# Substitutions in a minibinder against a staphylococcal LanC family protein

The binder covered a largely helical surface on a lanthionine synthetase LanC family protein from Staphylococcus. This surface had a hydrophobic center rich in phenylalanine, bordered by charged side chains. Every structure and outcome below was computed, and none was measured.

Target sequence: MKIRKKCIEKICNFVYKFYSDRKKTYVKKIYKNEKIQFGDRNYTWCYGDLVMMQTFYNAALIIQNEPYKKICLEFFEAINIKYRKLLSPTLCHGNSGVLLQLLHFRKIHRPRNVNLAFFNVIKDYEESYIYKFRDCEKYDGRRYYLDKNNLLTGSLGIYYAIDLYFGLEDHVGLLNLIM

Starting 67-residue minibinder: MSDLEELFEVLVRLIKRGISERMLKVFKEVFKVFVKEDDGNSDLTDEEIDKLFDEFVKEAKEKVKKQ

Predicted complex (target, then binder):
């Protein structure tokens, strides 16, 4: 227990080092001249600020660090999903991943953000013409749509998040098993 | 396009396919968010918002019948 808390504390200090409380985002790049480029409030699950802050918050609770806890809570209050719709609907880098993360921490997040994240997922479905969720990747200024059924980058994960959204009134504990 | 116009367009598409009561409840919650962001609507009661949403849905259903 004591050794685990010491390791967690070191990780928290490392994560904090790259976080800007003023910008509410993490450092993206440090240039050779020491100029810092911050991110753009990226809420994707695989590489985003939201999963990092939710993890940081849990770690702050374990080590009982009140300043770190406060920083995380202020981050969560600053979230505005209205301006954070993503191109893809998938769990990894898409809107269902944002929804899933918010559902995991539903007690902390404002209900309006949860509902807006769900609306972002539904917009992707309704715009598809074939009523099918597709992964969307962008390169060379073009969008490419991919049919996949796996959990992380395919339709299975999207339907899972939708099911959790509709069932969470009675099943909040299930999110803890997944996260 | 305004937030309410975007919500309306999606609602029309969902009505065409057969919208569920659960999905209507979600759209009502999103509608409340977008309506209350308008300064003139910040003092609306829940009953007034419910009535506005019913009219919103009625207009969407009429648009589906029209085309």
């Amino acid at each position: 227990m004591k050794i685990r808390k010491k390791c967690i504390e070191k990780i928290c200090n490392f994560v904090y080092k790259f976080y800007s409380d003023r910008k509410k985002t993490y450092v993206k790049k440090i240039y050779k001249n020491e100029k810092i480029q911050f991110g753009d409030r990226n809420y994707t699950w695989c590489y985003g600020d939201l999963v990092m802050m939710q993890t940081f918050y849990n770690a702050a609770l374990i080590i009982q660090n009140e300043p770190y806890k406060k920083i995380c809570l202020e981050f969560f209050e600053a979230i505005n999903i209205k301006y954070r719709k993503l191109l893809s609907p998938t769990l990894c880098h898409g809107n269902s991943g944002v929804l899933l993360q918010l559902l995991h921490f539903r007690k902390i997040h404002r209900p309006r953000n949860v509902n807006l994240a769900f609306f972002n997922v539904i917009k992707d479905y309704e715009e598809s013409y074939i009523y099918k969720f597709r992964d969307c990747e962008k390169y060379d200024g073009r969008r490419y749509y991919l049919d996949k059924n796996n959990l992380l980058t395919g339709s299975l994960g999207i339907y899972y998040a939708i099911d959790l959204y509709f069932g969470l009134e009675d099943h909040v504990g299930l999110l803890n098993l997944i996260m | 396009m305004s937030d309410l116009e975007e919500l309306f367009e999606v609602l029309v598409r969902l009505i065409k396919r057969g919208i569920s009561e659960r999905m209507l409840k979600v759209f009502k919650e999103v509608f409340k968010v977008f309506v209350k962001e308008d300064d003139g609507n910040s003092d609306l009661t829940d009953e007034e918002i419910d009535k506005l949403f019913d009219e919103f849905v009625k207009e969407a259903k009429e648009k589906v019948k029209k085309q």

Both binder helices faced the target. Helix 1 ran past target Lys82, Phe119, Lys123 and Glu126, while helix 2 lay across Leu116, Phe118, Phe119, Ile122 and Phe166. Each step made one substitution in the best design so far.

## 1. V10R

The V10R variant was predicted to perform worse against the target than the starting design. Val10, in binder helix 1, had packed against target Phe119, Lys123 and Glu126, whereas the variant could not be placed reliably. A long, positive side chain probably fitted poorly between an aromatic ring and a lysine.

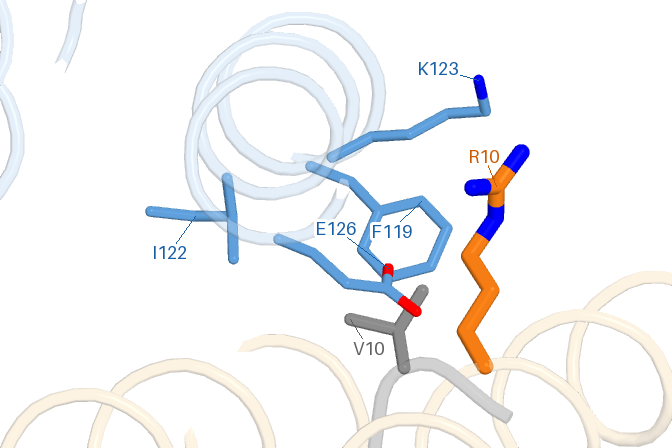
V10R beside target Phe119, Ile122, Lys123 and Glu126, with the old side chain in gray, the new one in orange and target residues in blue. Throughout, dashed lines are the polar contacts of just the one model drawn; the text follows the consensus of the predictions, so the two can differ.

## 2. E37M

Predicted binding was impaired by E37M. Glu37, in helix 2, had formed salt bridges with target Lys82 and Arg112. Neutral methionine cannot pair with these charges, which may explain why the variant's position on the target became uncertain.

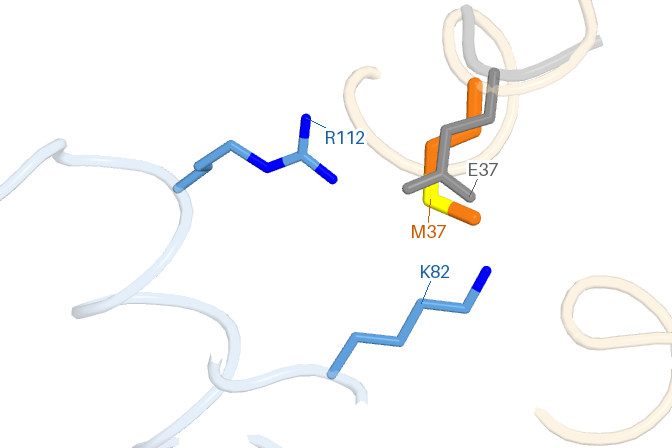
E37M, overlaid on the earlier pose, with target Lys82 and Arg112.

## 3. R13L

After R13L, the binder was expected to hold the target more loosely than the starting design did. Arg13, in helix 1, had rested against target Glu126 and hydrogen-bonded to its backbone. A leucine side chain cannot donate such a bond, and no dependable binding mode emerged.

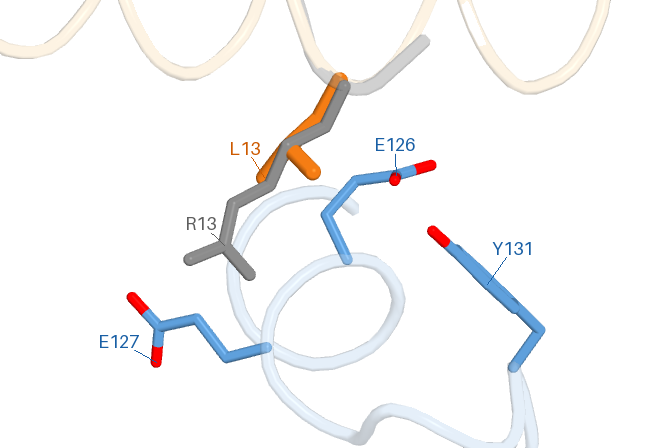
R13L, overlaid on the earlier pose, with target Glu126, Glu127 and Tyr131.

## 4. R13Q

Following R13Q, the target was predicted to be bound far worse than by the starting design. The pose was again uncertain. Glutamine can donate hydrogen bonds, so polarity alone appeared insufficient. Both replacements lacked arginine's reach and positive charge, which probably suited the acidic target loop around Glu126.

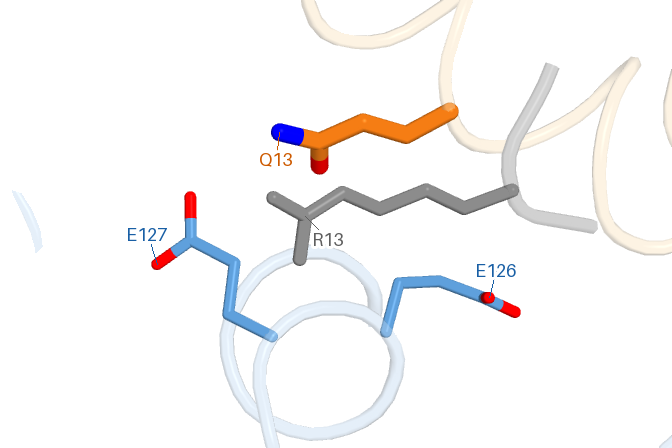
R13Q near target Glu126 and Glu127.

## 5. R22L

The R22L variant performed worse than the starting design in the prediction. Arg22, in helix 2, had packed against target Phe166 and hydrogen-bonded to its backbone. Leucine offered a hydrophobic surface but no side-chain donor, a possible reason why the complex could not be modelled with confidence.

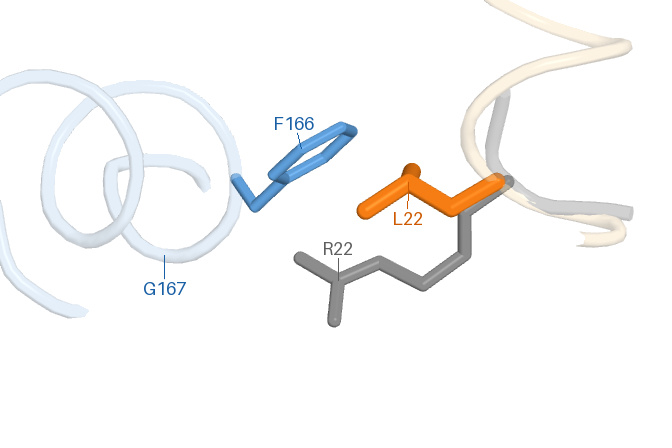
R22L, overlaid on the earlier pose, with target Phe166 and Gly167.

## 6. L7P

Computed binding was impaired by L7P. Leu7, in helix 1, had packed against target Phe119, and the variant had no trustworthy pose. Proline is short and lacks the backbone NH that helices use, so it probably both reduced packing and distorted the helix. The starting design remained the best design so far.

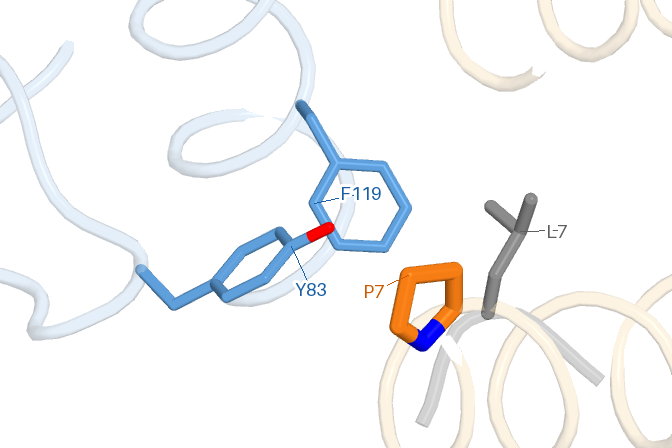
L7P near target Tyr83 and Phe119.

## 7. L7F

After L7F, the binder was predicted to hold the target far more tightly than the starting design did. Like leucine, Phe7 packed against target Phe119, and its broad aromatic face may have matched that ring better.

Other helix 1 contacts shifted too. Binder Glu6 gained a salt bridge with target Lys85 and stopped packing on Lys123, while binder Arg13 hydrogen-bonded to the Lys123 backbone. Binder Val10 and Leu14 no longer packed on target Glu126. L7F was carried forward.

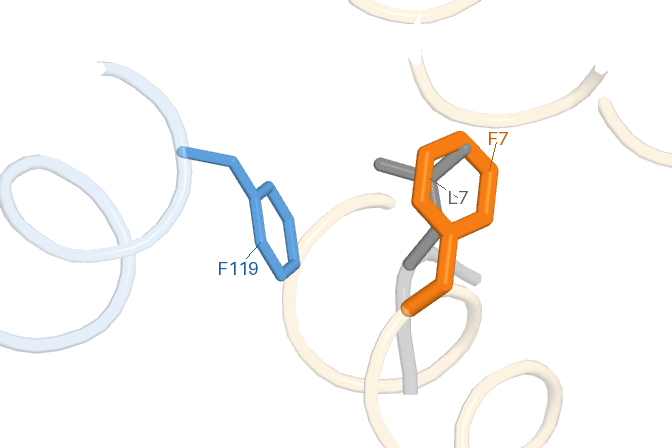
L7F beside target Phe119.

## 8. D3Q

Following D3Q, the target was expected to be bound far worse than by the L7F design. Asp3, near the start of helix 1, had formed a salt bridge with target Lys82. With neutral glutamine the placement became unreliable, suggesting that this basic edge of the site favored a negative charge.

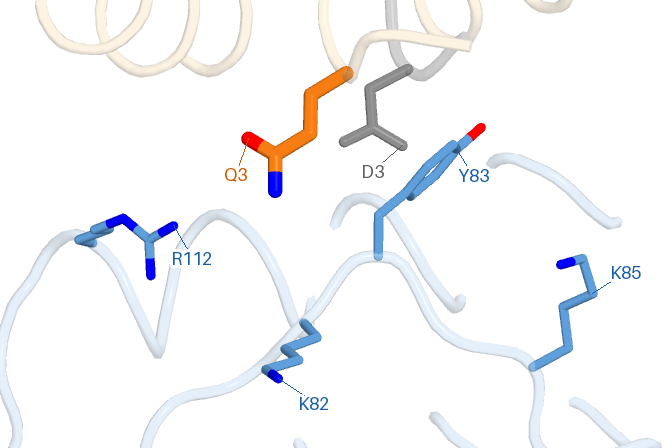
D3Q near target Lys82, Tyr83, Lys85 and Arg112.

## 9. V26G

The V26G variant was predicted to perform better than the best design so far. Val26, in helix 2, had packed against target Phe118, Tyr165 and Phe166, with which glycine made only slight contact. Less packing and a residue that usually weakens helices do not readily explain a gain, although removing the side chain may have relieved crowding.

In helix 1, Glu6 resumed packing on target Lys123, lost its salt bridge to Lys85 and approached the like-charged Glu127. Binder Leu14 regained target Glu126, while binder Val10 and Arg13 lost their contacts with Lys123. V26G was kept alongside L7F.

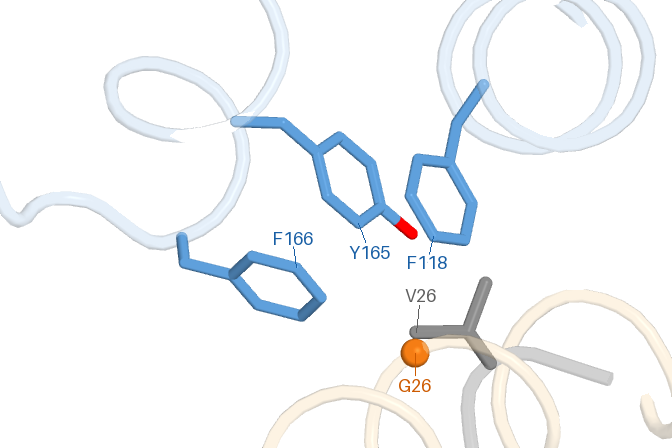
V26G beside target Phe118, Tyr165 and Phe166.

## 10. F34M

Predicted binding was essentially unchanged by F34M. Methionine packed against target Leu116 and Phe119, as Phe34 had from helix 2, so a flexible hydrophobic chain seemed an adequate stand-in for the ring. Elsewhere in the binder, Val10 regained target Lys123, Glu6 moved away from Glu127, and Phe27 lost Phe118. The substitution was not retained.

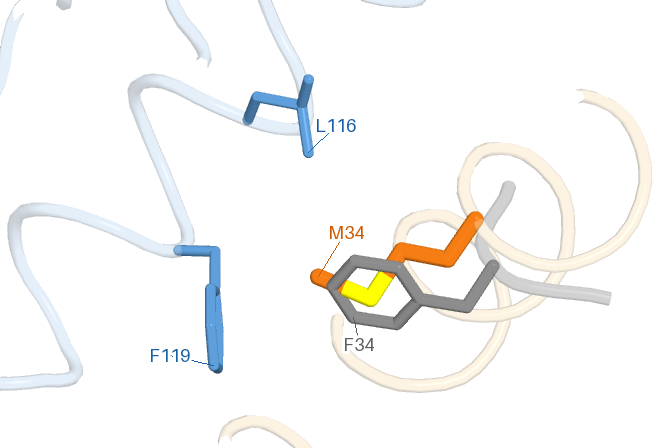
F34M beside target Leu116 and Phe119.

## 11. E6V

After E6V, the modelled binder held the target far more loosely than the best design so far. Glu6, in helix 1, had packed against target Lys123 and formed a salt bridge with it, despite lying near Glu127. Valine left the pose uncertain, suggesting that the attraction to the lysine had outweighed any repulsion from the glutamate.

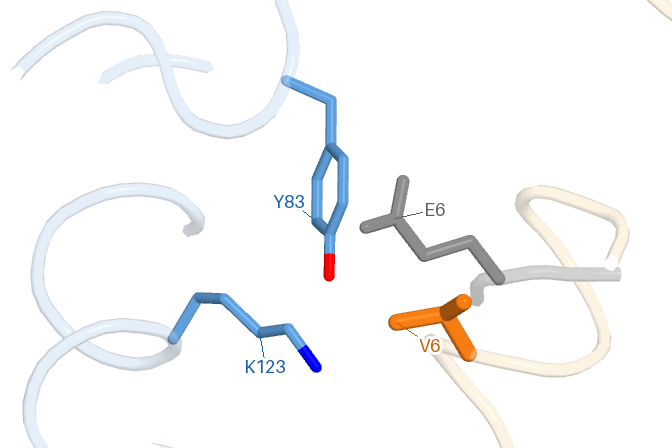
E6V near target Tyr83 and Lys123.

## 12. E6G

Following E6G, the target was predicted to be bound far worse than by the best design so far. Glycine made no consistent contact with the target, and the binder shifted. Its Phe7 met target Tyr83 and its Val10 met Lys123, but Leu14, Phe27 and Phe34 lost their packing on target Glu126, Phe118 and Phe119, respectively. Together with E6V, this suggested that the salt bridge to Lys123 helped position the binder.

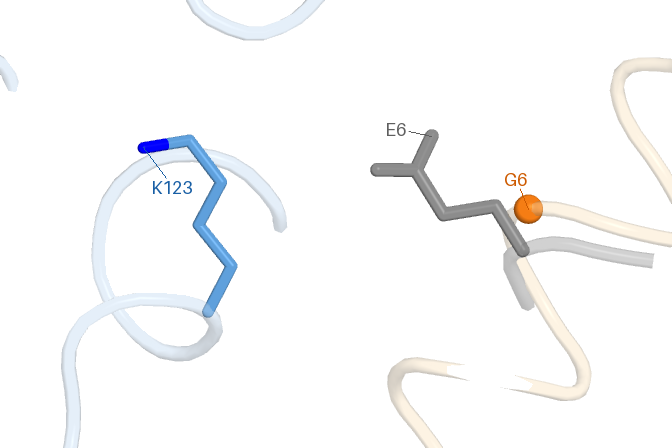
E6G near target Lys123.

## 13. G26L

The G26L variant was computed to perform far worse than the best design so far. Gly26 had only grazed target Phe118, Tyr165 and Phe166, and with leucine no reliable arrangement was found. Glycine had outperformed both valine and leucine, consistent with limited room between helix 2 and these rings.

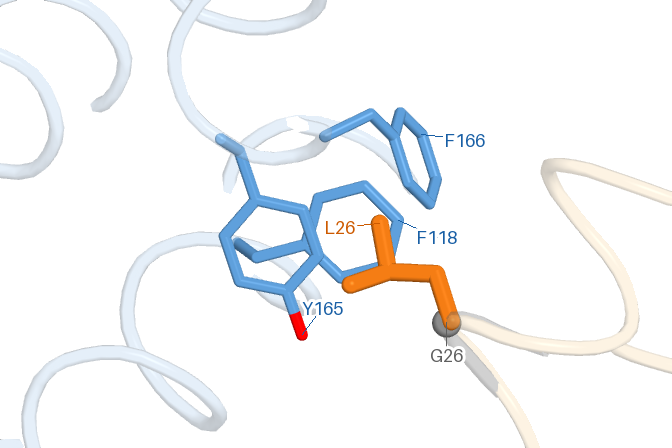
G26L, overlaid on the earlier pose, with target Phe118, Tyr165 and Phe166.

## 14. F27Y

Predicted binding was greatly impaired by F27Y. Phe27, in helix 2, had packed against target Phe118, Phe119 and Ile122, and tyrosine kept only Phe119 and Ile122. Binder Arg13 gained packing and a salt bridge with target Glu126, while binder Glu6 stopped packing on Lys123. These modest changes did not fully explain the large loss, but the added hydroxyl may have been costly in such hydrophobic surroundings.

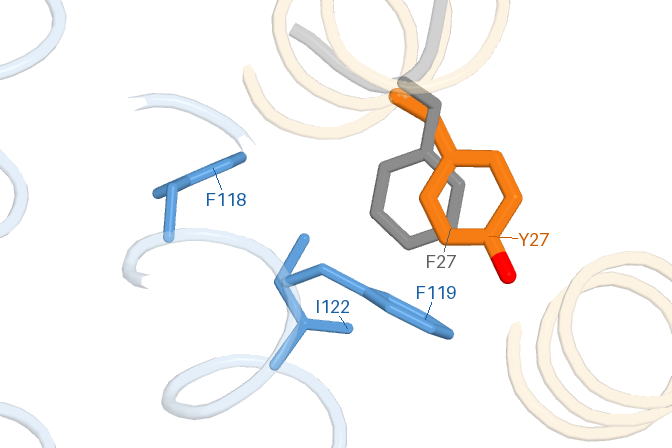
F27Y beside target Phe118, Phe119 and Ile122.

## 15. V30A

After V30A, the binder was expected to hold the target far more loosely than the best design so far. Val30, in helix 2, had packed against target Asn115, Phe118 and Phe119. The variant could not be positioned with confidence, and alanine was probably too small to fill this central space.

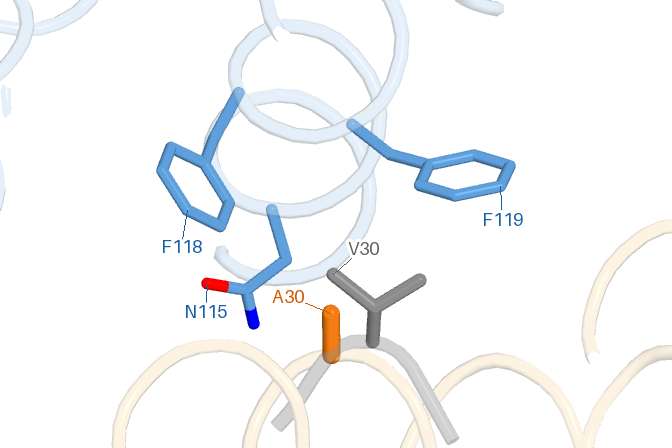
V30A, overlaid on the earlier pose, with target Asn115, Phe118 and Phe119.

## 16. M23P

Following M23P, the target was bound far worse in the prediction than by the best design so far. Met23 had reached from helix 2 to target Phe118, Ile122 and Phe166. The variant's pose was uncertain. Proline could have removed that packing, disturbed the helix, or both.

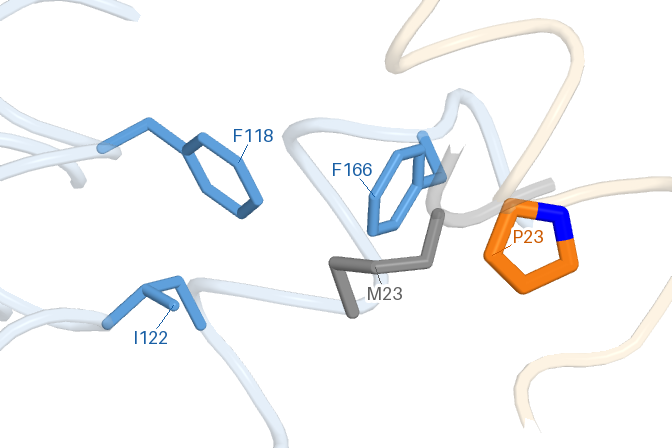
M23P near target Phe118, Ile122 and Phe166.

## 17. F27N

The F27N variant was predicted to perform far worse than the best design so far. Small, polar asparagine scarcely reached target Phe118, Phe119 and Ile122, against which Phe27 had packed. Binder Glu6 also lost its packing on target Lys123. Taken with F27Y, this pointed to a need for a large, wholly nonpolar side chain.

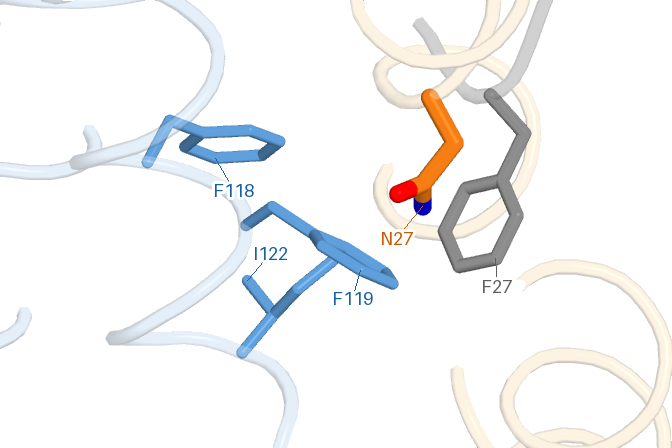
F27N beside target Phe118, Phe119 and Ile122.

## 18. R17N

Predicted binding was improved by R17N. Arg17, in helix 1, had packed against target Tyr125 and Tyr131, hydrogen-bonded to Tyr125 and formed a salt bridge with Glu126. Asparagine exchanged these interactions for packing against Glu127.

Binder Arg13 now hydrogen-bonded to the backbone of target Lys123 and Tyr125, and binder Asp3 showed its salt bridge to Lys82 again. Binder Glu6 moved away from target Glu127, while Leu14 and Phe27 lost their packing on Glu126 and Phe118, respectively. The shorter side chain may have let helix 1 settle more favorably against the target loop. R17N was kept.

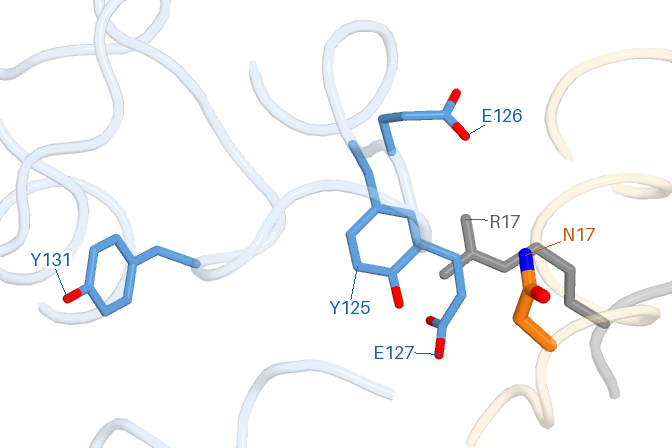
R17N beside target Tyr125, Glu126, Glu127 and Tyr131.

## Resulting design

The best design overall combined L7F, V26G and R17N. It was predicted to bind far better than the starting design, and its interface was modelled with confidence.

Final sequence: MSDLEEFFEVLVRLIKNGISERMLKGFKEVFKVFVKEDDGNSDLTDEEIDKLFDEFVKEAKEKVKKQ

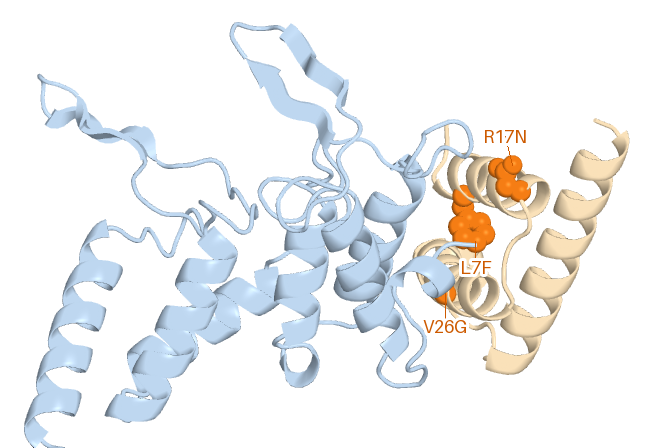
The final complex, with the target in pale blue, the binder in pale orange and side chains that differ from the start as orange spheres.

## What the predictions favored

The predictions favored a hydrophobic binder face over target Phe118, Phe119 and Ile122, built from Phe7, Val10, Met23, Phe27 and Val30. Position 7 did best with an aromatic ring, position 27 with a ring lacking a hydroxyl, and position 30 with more bulk than alanine. Position 34, against target Leu116 and Phe119, accepted phenylalanine or methionine. Binder Leu14 and Val33 also packed at the interface but were not varied.

Around this center, the predictions favored acidic binder residues opposite the target's basic ones: Asp3 at Lys82, Glu6 at Lys123, and Glu37 at Lys82 and Arg112. Arginine was preferred at binder position 13, where it reached the target backbone, and at position 22, beside target Phe166. Smaller residues did better at position 26, with glycine facing the target's aromatic rings, and at position 17, with asparagine beside the acidic loop.

The changes to avoid, on these predictions, were neutralizing the binder's acidic anchors, replacing Arg13 or Arg22 with shorter neutral residues, adding charge or polarity at positions 10 and 27, adding bulk at position 26, and placing proline in either helix.